# Mutational analysis of a nanobody designed against an acyl carrier protein

The target is an acyl carrier protein from the Bacillus cereus group.

Target sequence: MKSISNINDTIQKFVVEIEPRNQLPLELNSNFIDDLWFDSLSFIALIVSIETEYDIEINPENLVLDEIKTIEDLSILIFNTLKEKE

Starting nanobody, numbered sequentially along the chain: QVQLQESGGGLVQAGGSLRLSCAASGRGFSLLVSGWFRQAPGTEREFVAAITWRGGRTYYADSVKGRFTISIDKAKNTVYLQMNSLKPEDTAVYYCAAYIILSTGPEKEYWGQGTQVTVSS

Predicted starting complex, target first:
């Protein structure tokens, strides 16, 4: 079982790879759009990178940008998705 | 390097249809996500649609759901935007964008030059 802390670290790694203006460490309350220079395409790229890393498929109904705004929001979604896979 | 080449824009009457194409060309790359954005004069560029190359999952802005369809042709490295039931509000320059993995580097976002779509009343 991956911990939320490990998931946070993985997300931050991908965020920097996708948008290099960001530098580690990132705050968990950092907003993808407002703070991290993301748009809809880069957010989808982040999701795909995470799905590949964990070999999961995140339910599209859970991927609403108005509801998934921060690194912490995404970490919780991924943690819950991994928990359901078990 | 990798280039995105857009085509298919033009002038069409309200209620009509257009199909935009965006072909990716180059060496040593794989497509991750492709999509379309649009920008009308005096406005910010807005998201229209995206599709993942693995799995073919689609995402749409609320303003285009039910009217626009995004699709891909893996053999041609081409993404399409089928635009039906066009409205004057759809008038904009449409940009193809893609997140691309280079064989020797990190993921990078690439943009096409834009193609004008004009919907007349």
């Amino acid at each position: 079982m991956k911990s939320i802390s490990n998931i946070n670290d993985t997300i931050q790694k991908f965020v920097v790879e996708i948008e290099p203006r960001n530098q580690l460490p990132l705050e968990l309350n950092s907003n993808f759009i407002d703070d991290l220079w993301f748009d809809s395409l880069s957010f989808i790229a982040l999701i795909v990178s995470i799905e590949t890393e964990y070999d999961i498929e995140i339910n599209p109904e859970n991927l609403v940008l108005d509801e998934i705004k921060t690194i912490e929001d995404l970490s919780i979604l991924i943690f819950n998705t991994l928990k359901e896979k078990e | 390097q990798v280039q995105l080449q857009e085509s298919g824009g033009g002038l069409v009457q309200a209620g009509g249809s257009l199909r935009l194409s965006c072909a990716a060309s180059g060496r040593g790359f794989s497509l991750l996500v492709s999509g379309w954005f649009r920008q009308a004069p005096g406005t910010e560029r807005e998201f229209v649609a995206a599709i993942t190359w693995r799995g073919g999952r689609t995402y749409y802005a609320d303003s285009v759901k039910g009217r626009f369809t995004i699709s891909i042709d893996k053999a041609k490295n081409t993404v399409y935007l089928q635009m039906n039931s066009l409205k004057p509000e759809d008038t904009a320059v449409y940009y193809c964008a893609a997140y691309i993995i280079l064989s020797t580097g990190p993921e990078k976002e690439y943009w096409g030059q834009g193609t004008q779509v004009t919907v007349s009343s």

All structures and binding outcomes are computational predictions, and none has been tested by experiment.

## 1. Ala97 to Ser and Glu107 to Asp

With Ala97 to Ser and Glu107 to Asp, both in CDR3, predicted binding holds steady. Either residue at position 97 only grazes target Leu41. The shorter Asp107 loses the hydrogen bond to target Ser49, which suggests that this bond contributes little here. The starting design remains the parent.

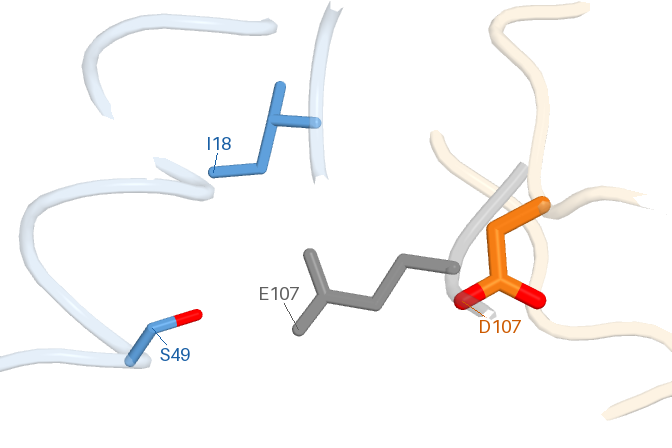
Glu107 to Asp near target Ile18 and Ser49, with the old side chain in gray, the new one in orange and target residues in blue. Only one of the repeated predictions is pictured each time, with dashes for its possible hydrogen bonds; some don't hold up in repeat predictions, and the text doesn't count them.

## 2. Thr52 to Trp and Arg57 to Lys

The variant carrying Thr52 to Trp and Arg57 to Lys falls far short of the parent in predicted binding. In the parent's CDR2, Thr52 rests against target Val48, while Arg57 forms a salt bridge with target Glu51 and contacts Pro60. The variant cannot be placed reliably on the target and is dropped. The bulky indole may not fit, although its effect is not isolated.

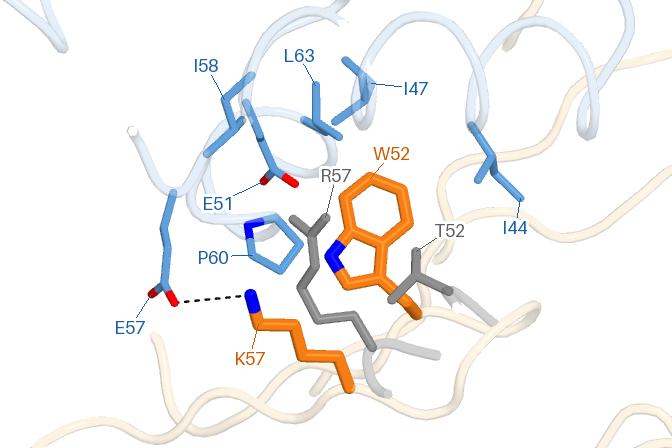
Thr52 to Trp and Arg57 to Lys, with target Ile44, Glu51 and Pro60.

## 3. Gly35 to Lys and Arg57 to Leu

Gly35 to Lys and Arg57 to Leu are predicted to make the nanobody bind worse. Gly35 in CDR1 lies at the edge of target Leu41, where a long, charged side chain may be hard to accommodate, and leucine cannot reproduce the salt bridge to target Glu51. No dependable binding geometry emerges to support either explanation, and the parent is retained.

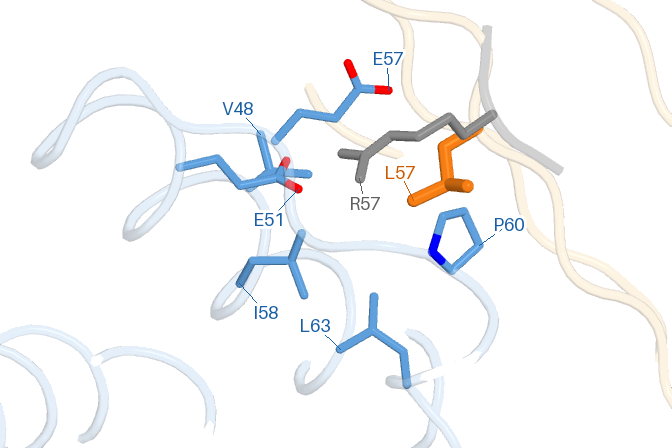
Arg57 to Leu, overlaid on the parent's pose, near target Glu51 and Pro60.

## 4. Arg57 to Thr and Tyr99 to Glu

After Arg57 to Thr and Tyr99 to Glu, the binder is expected to hold the target about as tightly as the parent does. Thr57 keeps contact with target Pro60 but gives up the salt bridge. In CDR3, Tyr99 touches target Ile18, Ser42 and Ala45 and hydrogen-bonds to the Ile18 backbone, whereas Glu99 reaches only Ala45. The contacts do not explain why these losses cost so little. Neither mutation is kept.

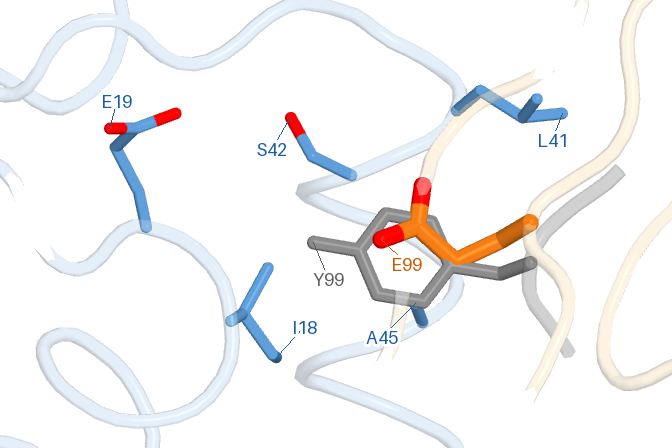
Tyr99 to Glu, with target Ile18, Ser42 and Ala45.

## 5. Glu107 to Tyr and Glu109 to Tyr

For Glu107 to Tyr and Glu109 to Tyr, the result is a large improvement in predicted binding. Glu109 places a negative charge beside target Asp39, whereas Tyr109 hydrogen-bonds to that aspartate and lies against it and Leu41. Tyr107 preserves the bond to target Ser49 and adds packing with Glu17 and Ile18. Binder Tyr99 also gains a hydrogen bond to target Ser42.

Relief of charge repulsion and broader aromatic contact probably both contribute. This CDR3 double mutant becomes the parent.

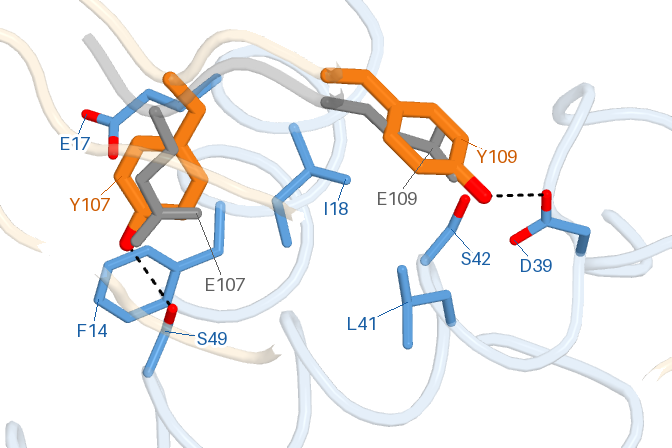
Glu107 to Tyr and Glu109 to Tyr, with target Glu17, Ile18, Asp39, Leu41 and Ser49.

## 6. Val33 to Tyr and Tyr99 to Thr

The variant with Val33 to Tyr and Tyr99 to Thr greatly underperforms the parent in modelled binding. Val33 in CDR1 sits against target Leu41, Ile44 and Ala45, a hydrophobic helical surface that may leave no room for tyrosine. Threonine may also be too short to replace the Tyr99 ring. The variant has no reliable docked arrangement and is discarded.

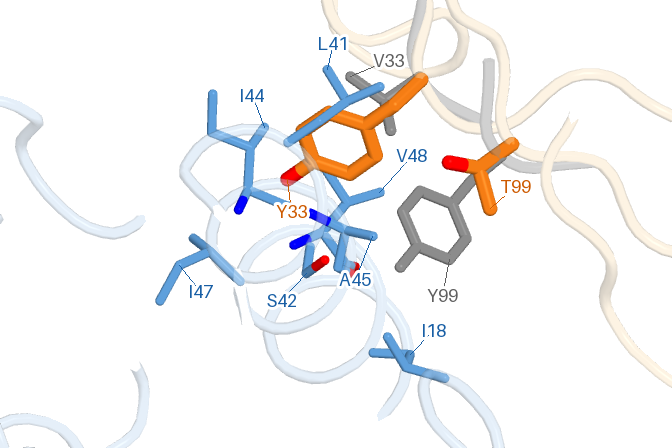
Val33 to Tyr and Tyr99 to Thr, overlaid on the parent's pose, with target Leu41, Ser42, Ile44 and Ala45.

## 7. Gly35 to Tyr and Arg57 to Lys

Gly35 to Tyr and Arg57 to Lys make computed binding much worse. Lys57 preserves the arginine's interactions with target Glu51, Pro60 and the Ile58 backbone. Tyr35 contacts target Leu41 and Ile44 and hydrogen-bonds to the Leu41 backbone, but the nanobody shifts. Its Leu32 and Val33 lose target Ala45, and Val33 exchanges Leu41 for Val48.

New polar links, from binder Arg54 to target Asp55 and from binder Tyr99 to target Ser49, do not compensate. The added bulk at position 35 plausibly displaces CDR1, and the parent stands.

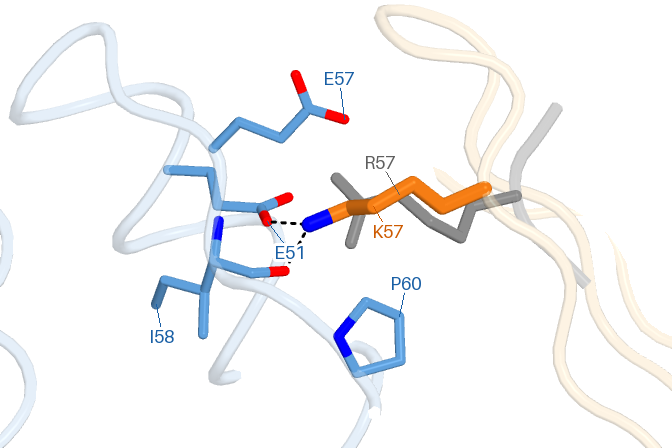
Arg57 to Lys, with target Glu51, Ile58 and Pro60.

## 8. Arg57 to Ser and Tyr99 to Lys

After Arg57 to Ser and Tyr99 to Lys, the binder is predicted to hold the target far more loosely than the parent does. Serine cannot form the salt bridge to target Glu51, and lysine puts a charge where a ring covers target Ile18, Leu41 and Ala45. Either change could matter, but the variant's placement is too uncertain to tell. It is set aside.

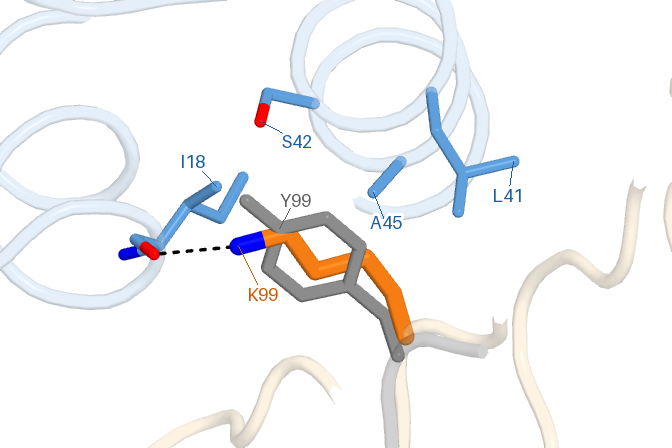
Tyr99 to Lys, with target Ile18, Leu41, Ser42 and Ala45.

## 9. Leu32 to Pro and Thr52 to Tyr

With Leu32 to Pro and Thr52 to Tyr, predicted binding deteriorates sharply. Leu32 in CDR1 covers target Ala45 and Val48, while proline makes no lasting contact. Tyr52 meets target Val48 just as threonine does, gaining no new partner. Lost hydrophobic packing is a likely cause, though the larger residue at position 52 may share responsibility. Neither mutation is carried forward.

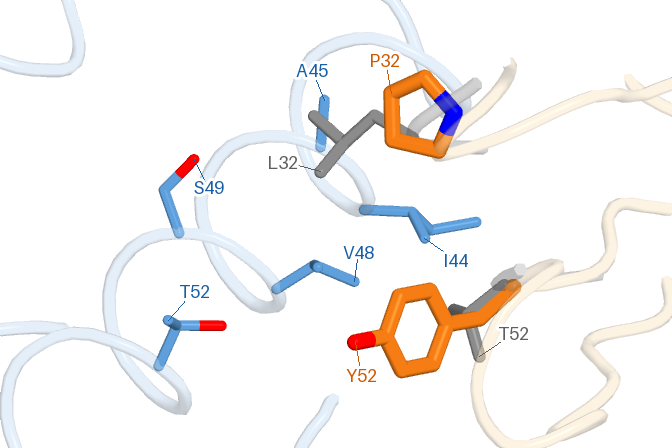
Leu32 to Pro and Thr52 to Tyr, with target Ala45 and Val48.

## 10. Arg57 to Thr and Tyr99 to His

The variant with Arg57 to Thr and Tyr99 to His outperforms the parent in predicted binding. His99 no longer reaches target Ile18, but retains the packing with Leu41, Ser42 and Ala45 and the hydrogen bond to Ser42. Thr57 loses the polar links to target Glu51 and Ile58 while staying against Pro60, which binder Tyr59 now also touches.

The salt bridge thus appears dispensable and a smaller ring sufficient, although the contacts do not fully explain the gain. Both mutations enter the new parent.

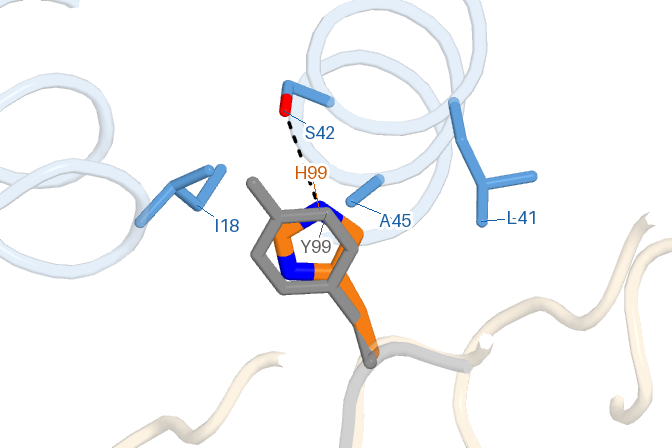
Tyr99 to His, with target Ile18, Leu41, Ser42 and Ala45.

## 11. Ser34 to Thr and His99 to Gly

Ser34 to Thr and His99 to Gly are expected to make the nanobody bind far worse. Position 34 in CDR1 only brushes target Leu41 in either form. Gly99 gives up the histidine's packing and its hydrogen bond to target Ser42. Binder Tyr107 gains target Ala45 but loses Glu17 and Ser49, and binder Arg54 loses a hydrogen bond to target Thr52. Removing the ring probably leaves a gap over the target helix. The parent is unchanged.

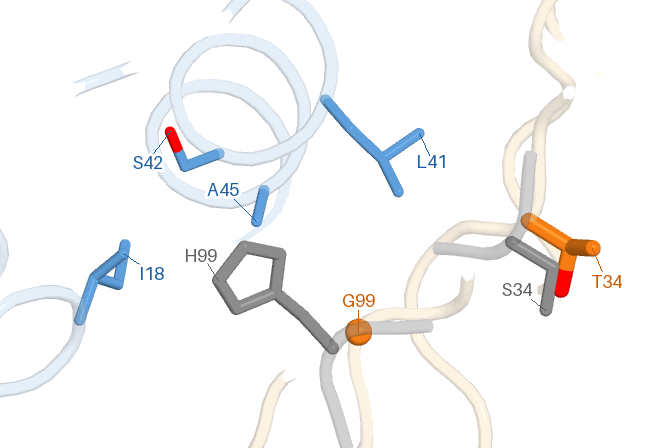
Ser34 to Thr and His99 to Gly, with target Leu41, Ser42 and Ala45.

## 12. Ser34 to Thr and Gly55 to Arg

After Ser34 to Thr and Gly55 to Arg, the binder is predicted to hold the target more tightly than the parent does. Gly55 in CDR2 has no stable partner, whereas Arg55 lies against target Glu57. Their opposite charges may help, although no salt bridge is seen. Thr34 remains marginal to the interface, and binder Arg54 again loses its bond to target Thr52.

This variant becomes the parent. Its tolerance of Thr34 points to Gly99 as the liability in variant 11.

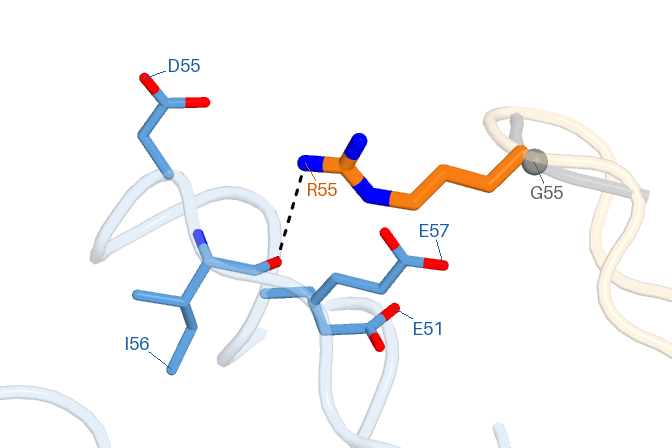
Gly55 to Arg, with target Glu51, Asp55 and Glu57.

## 13. Arg54 to Ser and Tyr107 to Phe

For Arg54 to Ser and Tyr107 to Phe, predicted binding stays about level. Position 54 in CDR2 makes only glancing contact before and after. Phe107 lacks the hydroxyl that bonds to target Ser49, but keeps Glu17 and Ile18 and adds Phe14, suggesting that the ring matters more than the hydrogen bond. The parent is retained.

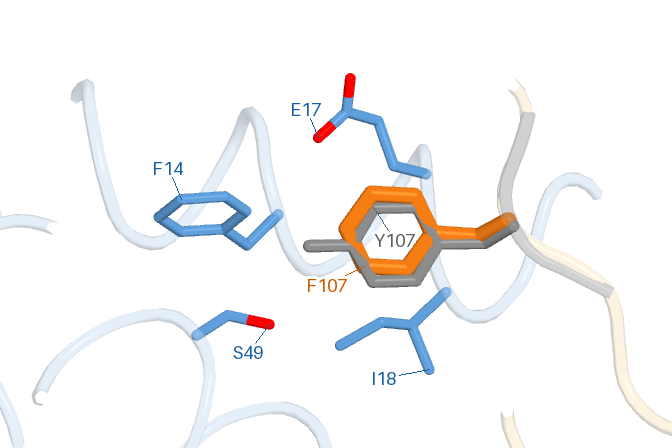
Tyr107 to Phe, with target Phe14, Glu17, Ile18 and Ser49.

## 14. Tyr59 to Asn and Tyr107 to Pro

The variant with Tyr59 to Asn and Tyr107 to Pro trails the parent by a wide margin in modelled binding. Tyr59 in CDR2 spans target Ile44 and Pro60, while asparagine reaches only Ile44. Pro107 loses target Ile18 and Ser49 and scarcely meets Glu17. The binder's framework Phe47 also loses target Ile44. Reduced aromatic packing at both sites probably contributes, and the variant is dropped.

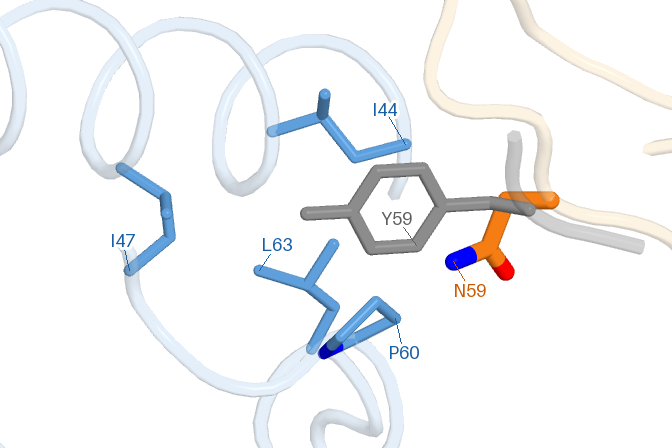
Tyr59 to Asn, with target Ile44 and Pro60.

## 15. Lys108 to Ala and Tyr109 to Lys

Lys108 to Ala and Tyr109 to Lys make predicted binding far worse. Lys108 in CDR3 has no persistent target contact, whereas Tyr109 engages target Asp39 and Leu41. Although Lys109 could in principle pair with the aspartate, no credible complex emerges, so opposite charge may be a poor substitute for the ring. An indirect effect of Ala108 remains possible, and neither mutation is kept.

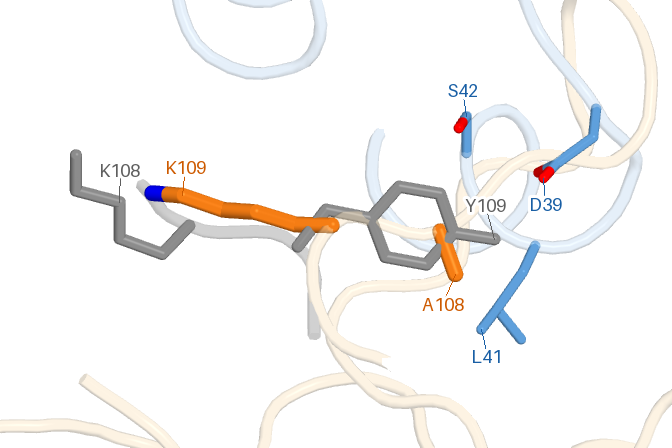
Lys108 to Ala and Tyr109 to Lys, overlaid on the parent's pose, with target Asp39 and Leu41.

## 16. Arg54 to Ser and Tyr107 to Glu

After Arg54 to Ser and Tyr107 to Glu, the binder's expected hold on the target is looser than the parent's. Glu107 touches target Ile18 but loses Glu17 and Ser49. Variant 13 differs only in having Phe107 and matches the parent, which assigns the decline to glutamate. Its smaller nonpolar surface and its negative charge near target Glu17 are plausible reasons. The parent stands.

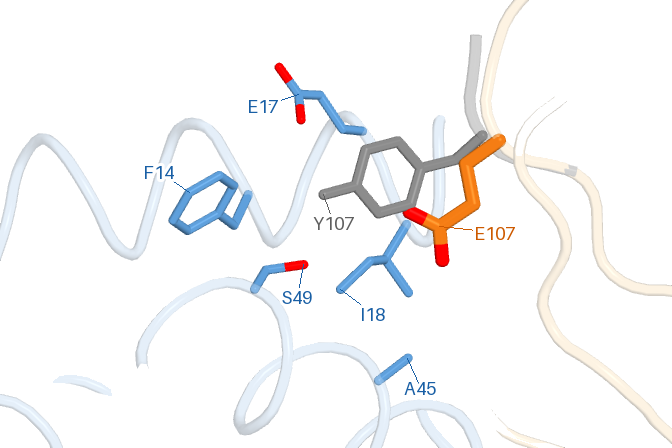
Tyr107 to Glu, with target Glu17, Ile18 and Ser49.

## 17. Gly35 to Arg and Tyr59 to Asn

With Gly35 to Arg and Tyr59 to Asn, computed binding deteriorates severely. Arginine may crowd target Leu41, consistent with the other large replacements of Gly35, while Asn59 removes the ring that spans target Ile44 and Pro60. The variant's orientation on the target is unresolved, so both explanations are tentative. It is not carried forward.

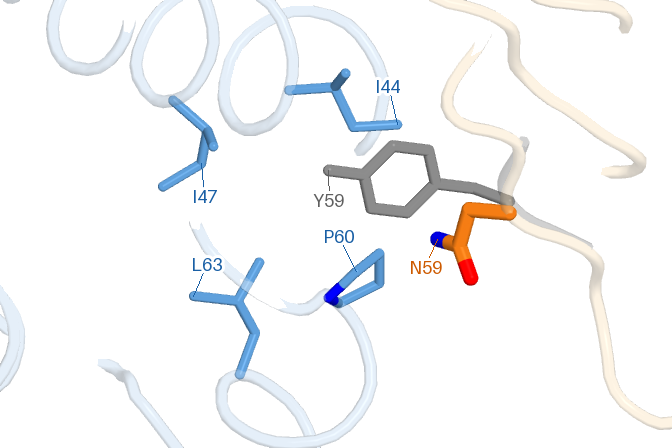
Tyr59 to Asn, overlaid on the parent's pose, with target Ile44 and Pro60.

## Final design and target preferences

The best design is variant 12, which carries Ser34 to Thr, Gly55 to Arg, Arg57 to Thr, Tyr99 to His, Glu107 to Tyr and Glu109 to Tyr. Its predicted binding is far better than that of the starting nanobody, and its interface is modelled with confidence.

Final sequence: QVQLQESGGGLVQAGGSLRLSCAASGRGFSLLVTGWFRQAPGTEREFVAAITWRRGTTYYADSVKGRFTISIDKAKNTVYLQMNSLKPEDTAVYYCAAHIILSTGPYKYYWGQGTQVTVSS

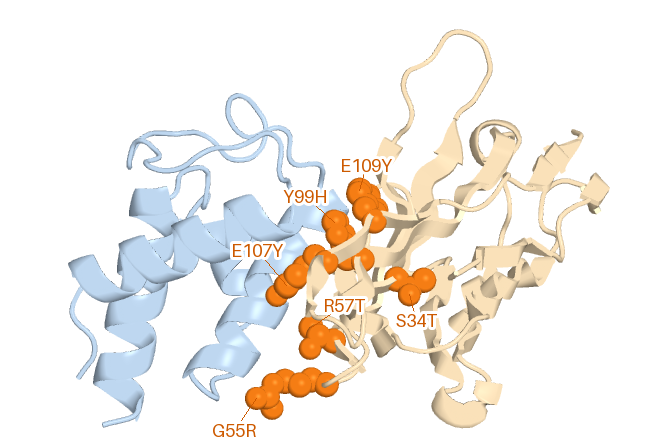
The final complex, with the target in pale blue, the binder in pale orange and side chains that differ from the start as orange spheres.

The predictions favor close hydrophobic coverage of the target helix bearing Leu41, Ile44, Ala45 and Val48. The binder supplies this through aliphatic Leu32 and Val33, compact Thr52, and the rings of Phe37, Phe47 and Tyr59. At binder position 99, they favor a ring that also hydrogen-bonds to target Ser42, with histidine faring best alongside Thr57, although glutamate is tolerated in an earlier background.

Around this core, the largest predicted gain comes from replacing the CDR3 glutamates at 107 and 109 together. Position 107 accepts tyrosine or phenylalanine against target Glu17 and Ile18, and tyrosine at 109 suits target Asp39 and Leu41. Binder Arg55 beside target Glu57 appears useful, though it is tested only with Thr34, while a salt bridge from position 57 is optional.

The predictions disfavor acidic residues at 107 and 109, large side chains at 33, 35 and 52, proline at 32 or 107, asparagine at 59, lysine at 109, and glycine, threonine or lysine at 99. Because the mutations come in pairs, most of these single-position preferences remain inferences.